The target was a bacterial heme oxygenase.

Target sequence: MTLNSIRRRSVTAIITPETTSPDAVEQRFSARLKASTKRVHDNAEHSTFMEDLMGGKLDTSAYLRLINQYTYIYEALEEISQNLRESGNPLTDPFTLEGLDRTAAIHHDIRALGQTEIDVPLPATIEYVARIKATAQAPERFLAHHYLRYLGDLSGGQAVAALVARHYGIARDALTMYSFPQLPKPKVFKDEYRELLDRAPLSEEQREALIDEAMEGFRINAALFAQLGEQSGRL

Starting nanobody, numbered sequentially along the chain: QVQLAESGGGLVQPGGSLRLSCSASGGWLLIGDMGWYRQAPGKQRELVASISLRSRGKTNYADSVKGRFTISRDNVEKRVYLEMNNLKPEDTAVYYCNAKSVRGEYWGQGTQVTVSS

The predicted pose of the binder on its target:
Amino acid sequence: MTLNSIRRRSVTAIITPETTSPDAVEQRFSARLKASTKRVHDNAEHSTFMEDLMGGKLDTSAYLRLINQYTYIYEALEEISQNLRESGNPLTDPFTLEGLDRTAAIHHDIRALGQTEIDVPLPATIEYVARIKATAQAPERFLAHHYLRYLGDLSGGQAVAALVARHYGIARDALTMYSFPQLPKPKVFKDEYRELLDRAPLSEEQREALIDEAMEGFRINAALFAQLGEQSGRL
Amino acid sequence: QVQLAESGGGLVQPGGSLRLSCSASGGWLLIGDMGWYRQAPGKQRELVASISLRSRGKTNYADSVKGRFTISRDNVEKRVYLEMNNLKPEDTAVYYCNAKSVRGEYWGQGTQVTVSS
């Protein structure tokens, strides 16, 4: 159905593979989520800490400080995931896959890099954990954090892993938090994840809540990276 | 789209065993449930066994096969299996793999199971 036969059709980007869809100019929900969060996502991604880490201007210790904070965040997220798996929530069941869990991999990586004690949580980490825990009874808001963390790990996180390995000589055996052997290739998984979001039985109110929560999660991520940058003396 | 391919059918004596396998391609994450149906000549297609691909892995069995058949899944290899033990002549049918996904319901081409002396 395209394009010249529908005179009022918007040039709004239809980025989903199903599109020959004609009548509404509405985006698929996954595209709307990405567009609505783009500015806050780009702001977090371009933090001085992350740019310096990926650019080879820091060291293995800086990477360790990052994944030490991730320990708290993934533990909180994955405790809720486990509870949802056990109770069987219809909204979240397609998403709460054990193959996504990172907690064991992060602890492994920290020890492989020679650290035995976990750093205390930074203020942004405490806020992030509290925010995640507050979604235990709001599955649409939980999905926002799930989306932010895991699709990030399967996207920008892949580049992080490659660059810290190259710049700092970190072995693959110490980068297992970015390895997902139980999942298909990252692009395939992300495309299917987005299709699950698009078809999820979310009300419009729940979709708005999910977007709002994702925006807050990106804001807190930016705060975390700023606090890590203060520790490195680069801020 | 999801594509299903069955294997493992054949001819077996009463009391024997067979293992059916179904591979799924194109959309594994999108599939919620998989299962096996069978159709004997002159009869309607009936559920044999089903399994959820979600975290709980819930199974269902037709009464006529409980205790003899076992359905299982392998999420890494993207396969579902039906172990059929103590086979009886009345188990003779074409067995079809089925997948229920968010995109709709999909069927394999079927594999013949014949239980005969």
């Amino acid at each position: 159905m395209t394009l010249n036969s529908i005179r009022r059709r918007s040039v709004t980007a239809i980025i989903t593979p199903e599109t020959t869809s004609p009548d509404a100019v509405e985006q698929r929900f996954s595209a709307r989520l990405k567009a609505s969060t783009k500015r806050v996502h780009d702001n977090a991604e371009h933090s001085t800490f992350m740019e310096d880490l990926m650019g080879g201007k820091l060291d293995t210790s800086a990477y360790l400080r990052l994944i030490n904070q991730y320990t708290y965040i993934y533990e909180a997220l994955e405790e809720i995931s486990q509870n949802l798996r056990e109770s069987g929530n219809p909204l979240t069941d397609p998403f709460t896959l054990e193959g996504l869990d990172r907690t064991a991999a992060i602890h492994h990586d920290i020890r492989a890099l020679g650290q035995t004690e976990i750093d205390v949580p930074l203020p942004a980490t405490i806020e992030y954990v509290a925010r995640i825990k507050a979604t235990a009874q709001a599955p649409e808001r939980f999905l926002a954090h799930h989306y932010l963390r895991y699709l990030g790990d399967l996207s920008g996180g892949q580049a992080v892993a490659a660059l810290v390995a190259r710049h700092y000589g970190i072995a693959r055996d110490a980068l297992t938090m970015y390895s997902f052997p139980q999942l298909p290739k990252p692009k395939v998984f992300k495309d299917e994840y987005r299709e699950l979001l698009d078809r999820a039985p979310l009300s419009e109110e729940q979709r708005e809540a999910l977007i709002d929560e994702a925006m807050e999660g990106f804001r807190i991520n930016a705060a975390l990276f700023a606090q890590l940058g203060e520790q490195s003396g680069r801020l | 789209q999801v594509q299903l391919a069955e294997s493992g059918g054949g001819l077996v004596q009463p009391g024997g065993s067979l293992r059916l396998s179904c591979s799924a391609s194109g959309g594994w994450l999108l599939i919620g449930d998989m299962g096996w149906y069978r159709q004997a000549p002159g009869k309607q297609r009936e559920l044999v066994a089903s399994i959820s691909l979600r975290s709980r892995g819930k199974t269902n069995y037709a009464d006529s096969v409980k205790g003899r058949f076992t359905i299982s899944r392998d999420n890494v290899e993207k396969r579902v299996y039906l172990e059929m033990n103590n086979l009886k002549p009345e188990d003779t049918a074409v067995y079809y793999c089925n997948a229920k996904s968010v995109r709709g319901e999909y069927w394999g081409q079927g594999t013949q199971v014949t239980v005969s002396s």

All structures and binding effects described here were predicted rather than measured, and they could be mistaken.

The first candidate carried V102W in the binder's CDR3. Our calculations indicated that this mutation strongly disfavored complex formation. V102 had rested against R199, on a target helix, and its backbone had formed a hydrogen bond with the same residue. The variant could not be placed on the target with confidence. A bulky indole may not fit where the backbone approaches the helix so closely. The starting sequence remained the working design.

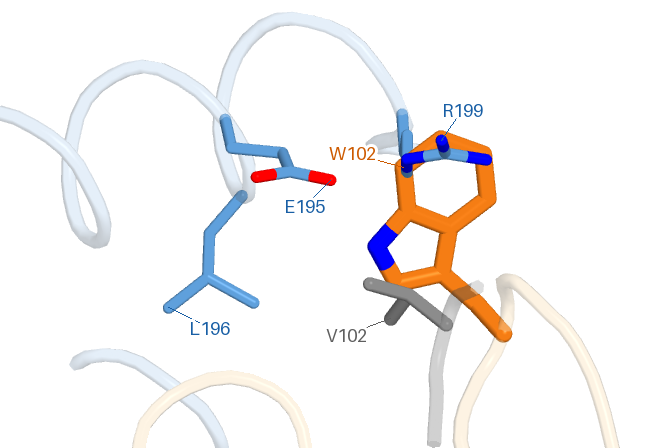
V102W laid onto the earlier design's pose, with the old side chain in gray, the new one in orange and target residues E195, L196 and R199 in blue. The close-ups each come from a single predicted structure, whose polar contacts are dashed; the discussion ignores those that don't recur across predictions.

The next candidate, S55T/R103S, was predicted to bind far worse and was dropped. In CDR2, S55 had touched target R85 and hydrogen-bonded to the backbone of target T96, while R103 in CDR3 had formed a salt bridge with target E195. No reliable pose emerged. Serine is too short and lacks the charge to replace that bridge, which offered a plausible cause, although the two mutations were not separated.

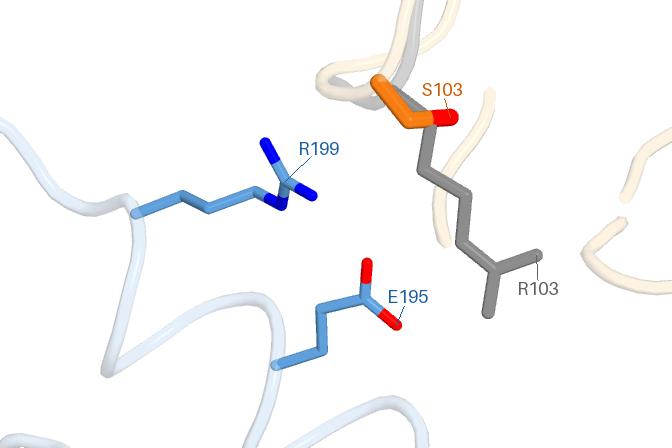
R103S laid onto the earlier design's pose, beside target E195 and R199.

When R54G/S55D was modeled, the complex was greatly destabilized, and neither CDR2 mutation was kept. Binder R54 had lain against target P94, and S55 against target R85, but the variant had no dependable binding mode. Glycine removes a side chain and loosens a loop, and the pair also made CDR2 less positive near the target's acidic D93. Any of these effects could have contributed.

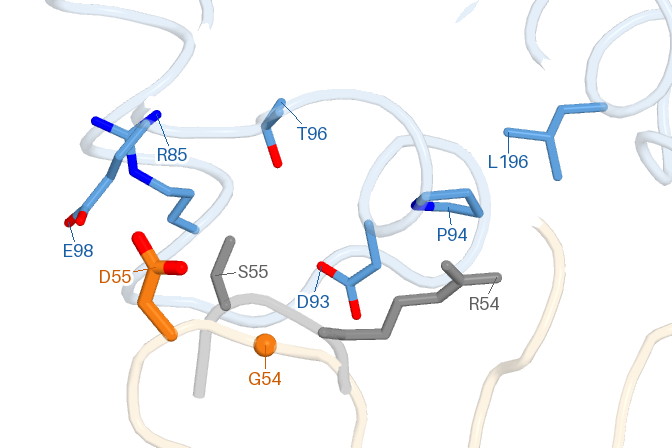
R54G/S55D laid onto the earlier design's pose, near target R85, D93, P94 and T96.

Relative to the working design, L29M in CDR1 made the predicted interaction neither stronger nor weaker. L29 had sat against target L97, F189, E192 and L196, a largely hydrophobic patch. Methionine exchanged the contact with L196 for one with target Y193 and preserved the backbone hydrogen bond to E192. A flexible nonpolar side chain of similar size appeared to serve about equally well, and leucine was retained.

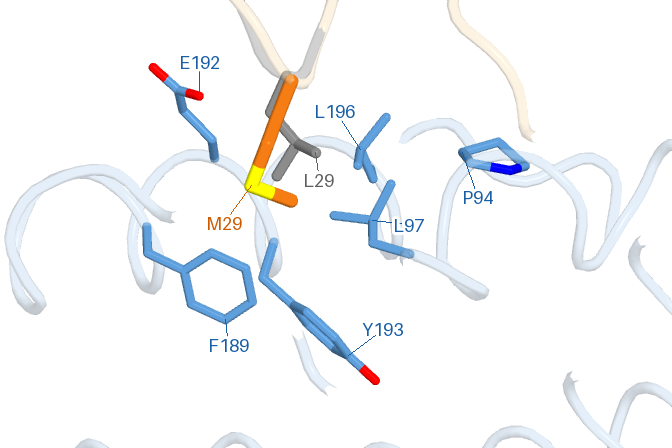
L29M among target L97, F189, E192, Y193 and L196.

In the L29W/R54G candidate, computed binding was much weaker than in the working design, which stayed unchanged. The mutations replaced both the leucine on the hydrophobic patch and the arginine against target P94, and no trustworthy pose remained. Tryptophan may have been too large for the patch. However, R54G had also been part of an earlier unfavorable pair, so the loss could not be assigned to position 29.

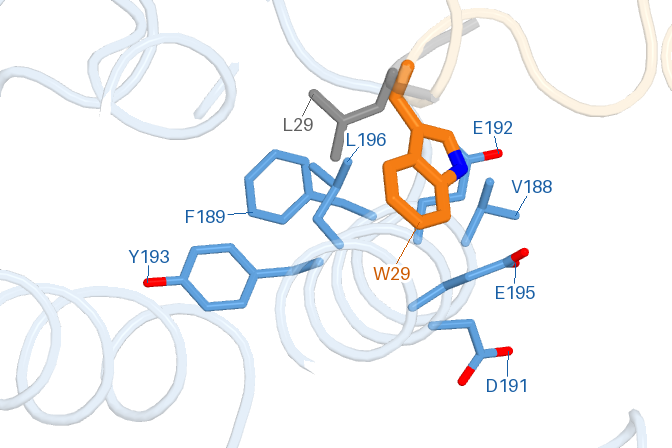
L29W laid onto the earlier design's pose, near target F189, E192, Y193 and L196.

With L30S in CDR1, affinity was expected to fall sharply, and the mutation was discarded. L30 had lain along a target helix, touching E192, E195 and L196, whereas the serine variant could not be positioned reliably. Leucine can cover both another leucine and the nonpolar stems of glutamates, and a small polar side chain probably left that surface exposed.

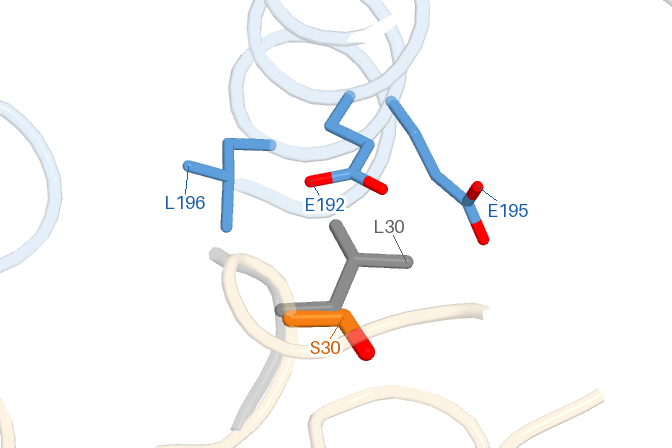
L30S laid onto the earlier design's pose, facing target E192, E195 and L196.

Our calculations indicated that S55Y was roughly neutral toward complex formation. Tyrosine maintained the contact with target R85 but lost the serine's hydrogen bond to the backbone of target T96. This suggested that the CDR2 position had room for a large ring, and that the hydrogen bond was either dispensable or offset by the ring's packing. The working design kept its serine.

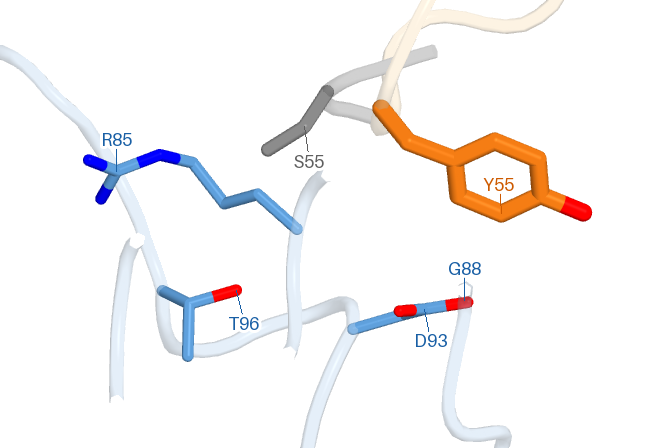
S55Y with target R85, G88, D93 and T96.

The L29I candidate was predicted to bind the target better, and it became the working design. Isoleucine preserved the contacts with target L97, F189, E192 and L196, along with the backbone hydrogen bond to E192, and additionally reached P184. Elsewhere, binder N75 came into contact with Q182 in a target loop. Because isoleucine and leucine differ in branching but not in size, the gain probably reflected a better match of shape or a small shift in how the binder sat.

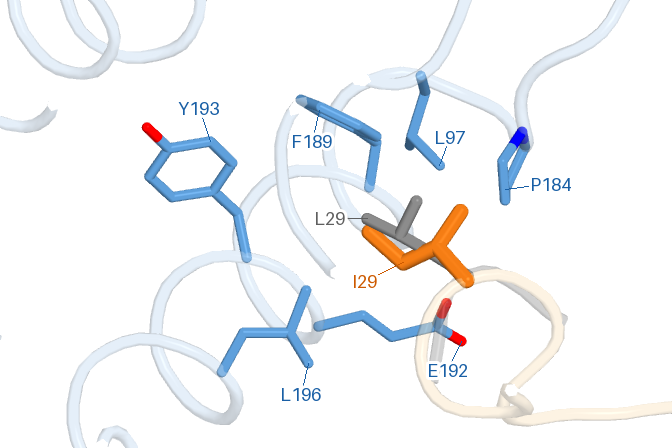
L29I with the old binder laid onto the new pose, among target L97, P184, F189, E192 and L196.

When R103K/G104A was modeled in CDR3, the complex was severely destabilized, so the pair was not carried forward. R103 had formed the salt bridge with target E195, while G104 had made no persistent contact. The variant yielded no credible pose. Lysine keeps the positive charge but lacks arginine's reach and broad hydrogen-bonding group, and alanine disfavors some backbone angles open to glycine. Either might have disturbed the loop's fit.

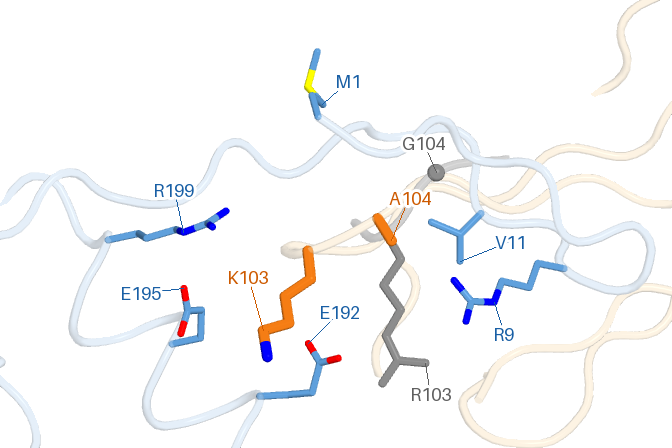
R103K/G104A with target residues including E192, E195 and R199.

Relative to the working design, I29Y/R56Y made the predicted interaction stronger, and both mutations were adopted. In CDR1, Y29 still touched target F189 and E192 and kept its backbone hydrogen bond, but it met L183 in place of L97, P184 and L196. In CDR2, R56 had only grazed target E86, whereas Y56 lay against both R85 and E86. Binder R54 also gained a contact with target D93, and binder N75 lost its contact with target Q182. A neutral ring at position 56 may suit the neighborhood of R85 better than another positive charge, but the share of each mutation was not resolved.

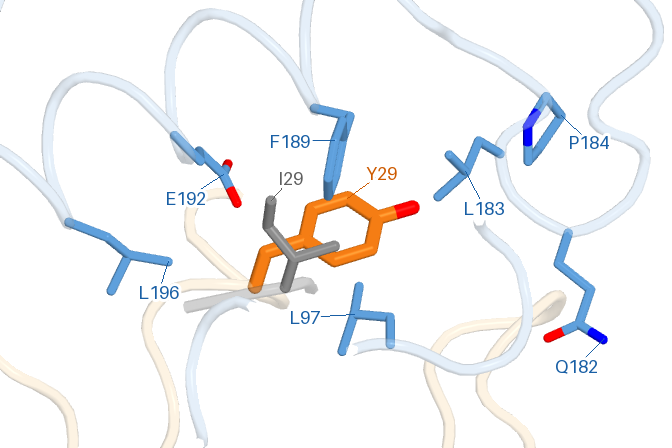
I29Y among target L97, L183, P184, F189, E192 and L196.

In the W28N/S55D candidate, modeled binding was far weaker than in the working design, and the pair was set aside. W28 in CDR1 had made a backbone hydrogen bond to target E192, and S55 had touched target R85. The binder now adopted a different pose, with N28 against target E98 and D55 in a salt bridge with target R199. That bridge evidently did not compensate for losing the earlier arrangement. Removing the tryptophan may have reshaped CDR1, or the aspartate may have been poorly tolerated at its original site.

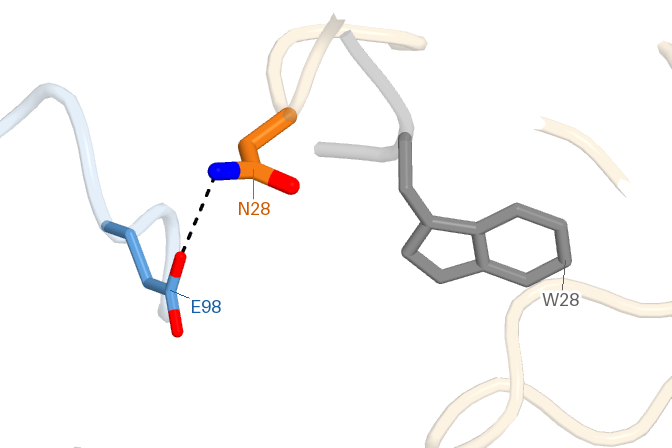
W28N with the old binder laid onto the new pose, beside target E98.

With G27V in CDR1, affinity was expected to decrease greatly, so glycine was kept. The backbone of G27 had hydrogen-bonded to target E192, and the valine variant had no well-defined placement. A branched side chain could have crowded the helix or prevented the backbone conformation that presented the loop to this glutamate.

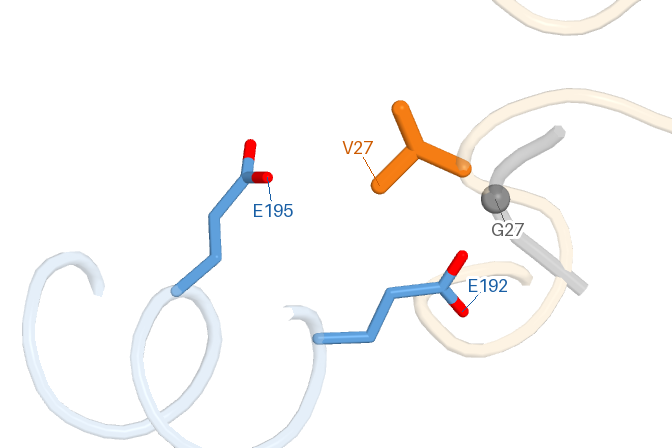
G27V laid onto the earlier design's pose, next to target E192 and E195.

Our calculations indicated that R54M in CDR2 strongly disfavored complex formation, and it was not adopted. R54 had rested on target D93 and P94, and no convincing pose was found with methionine. This candidate isolated position 54, which had previously been changed only in pairs. Since methionine retains much of arginine's length, the result suggested that the positive end group mattered near D93, even though no salt bridge had been seen there.

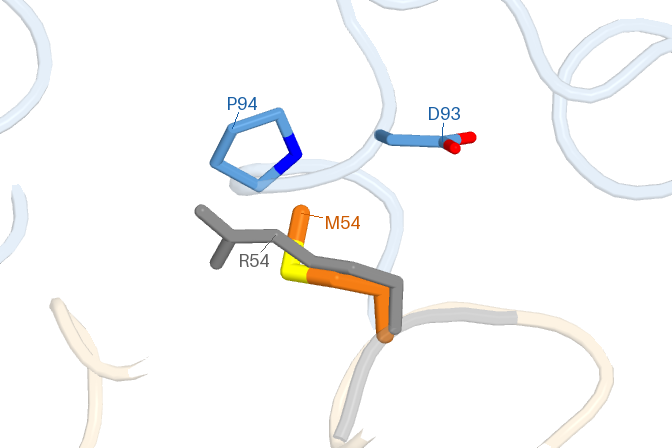
R54M laid onto the earlier design's pose, beside target D93 and P94.

The Y29L/K100E candidate was predicted to bind worse, leaving the working design unchanged. Restoring leucine in CDR1 gave up target L183 for L97, Y193 and L196, while the interactions with F189 and E192 persisted. Position 100 in CDR3 had no stable contact with the target as either lysine or glutamate. The contacts alone did not explain the decline. Tyrosine may have fitted better, or the charge reversal may have been unfavorable in a binder facing target E192 and E195.

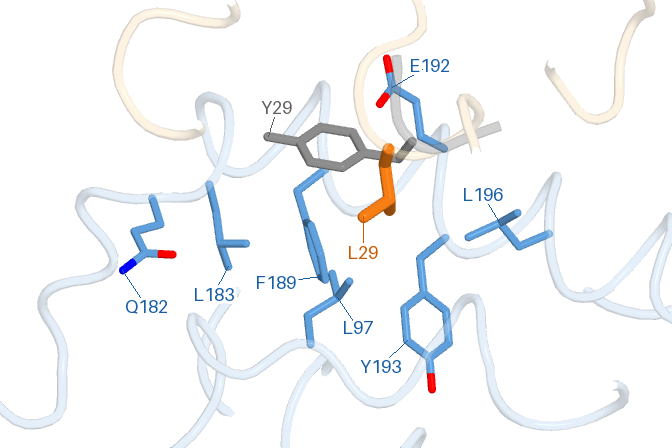
Y29L among target L97, L183, F189, E192, Y193 and L196.

The best design overall differed from the start by L29Y/R56Y, with position 29 having passed through isoleucine. It was predicted to bind far better than the starting nanobody, and its interface was modeled with moderate confidence.

Final sequence: QVQLAESGGGLVQPGGSLRLSCSASGGWYLIGDMGWYRQAPGKQRELVASISLRSYGKTNYADSVKGRFTISRDNVEKRVYLEMNNLKPEDTAVYYCNAKSVRGEYWGQGTQVTVSS

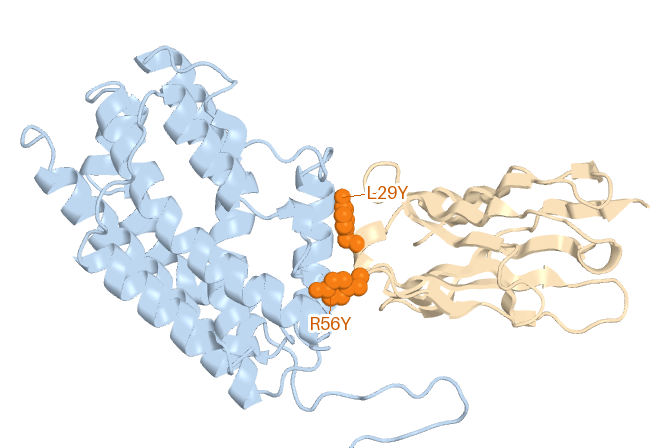
The whole final complex, with the target in pale blue, the binder in pale orange and the side chains changed by L29Y/R56Y as orange spheres.

Taken together, the predictions favored a binder that held CDR1 and CDR3 against the target helix bearing E192, E195, L196 and R199. In CDR1, the backbones of G27, W28 and Y29 hydrogen-bonded to target E192, and glycine at 27 and a hydrophobic leucine at 30 were preferred to the substitutes tried. Position 29 accepted several sizable nonpolar or aromatic side chains against target F189, with isoleucine favored over leucine and tyrosine favored when paired with Y56. In CDR3, the predictions favored a compact valine at 102 against target L196 and R199, and an arginine at 103 bridging to target E195, followed by glycine. In CDR2, they favored arginine at 54 beside target D93 and P94, serine or tyrosine at 55, and tyrosine at 56 against target R85 and E86. Framework V76 added a contact with target Q182.

The clearest changes to avoid, each predicted to be damaging alone, were a branched residue at binder position 27, a small polar one at 30, loss of the arginine at 54 and a bulky ring at 102. The predictions also disfavored W28N, L29W, R54G, S55T, S55D, K100E, R103S, R103K and G104A, but only within pairs, so their individual effects remained uncertain.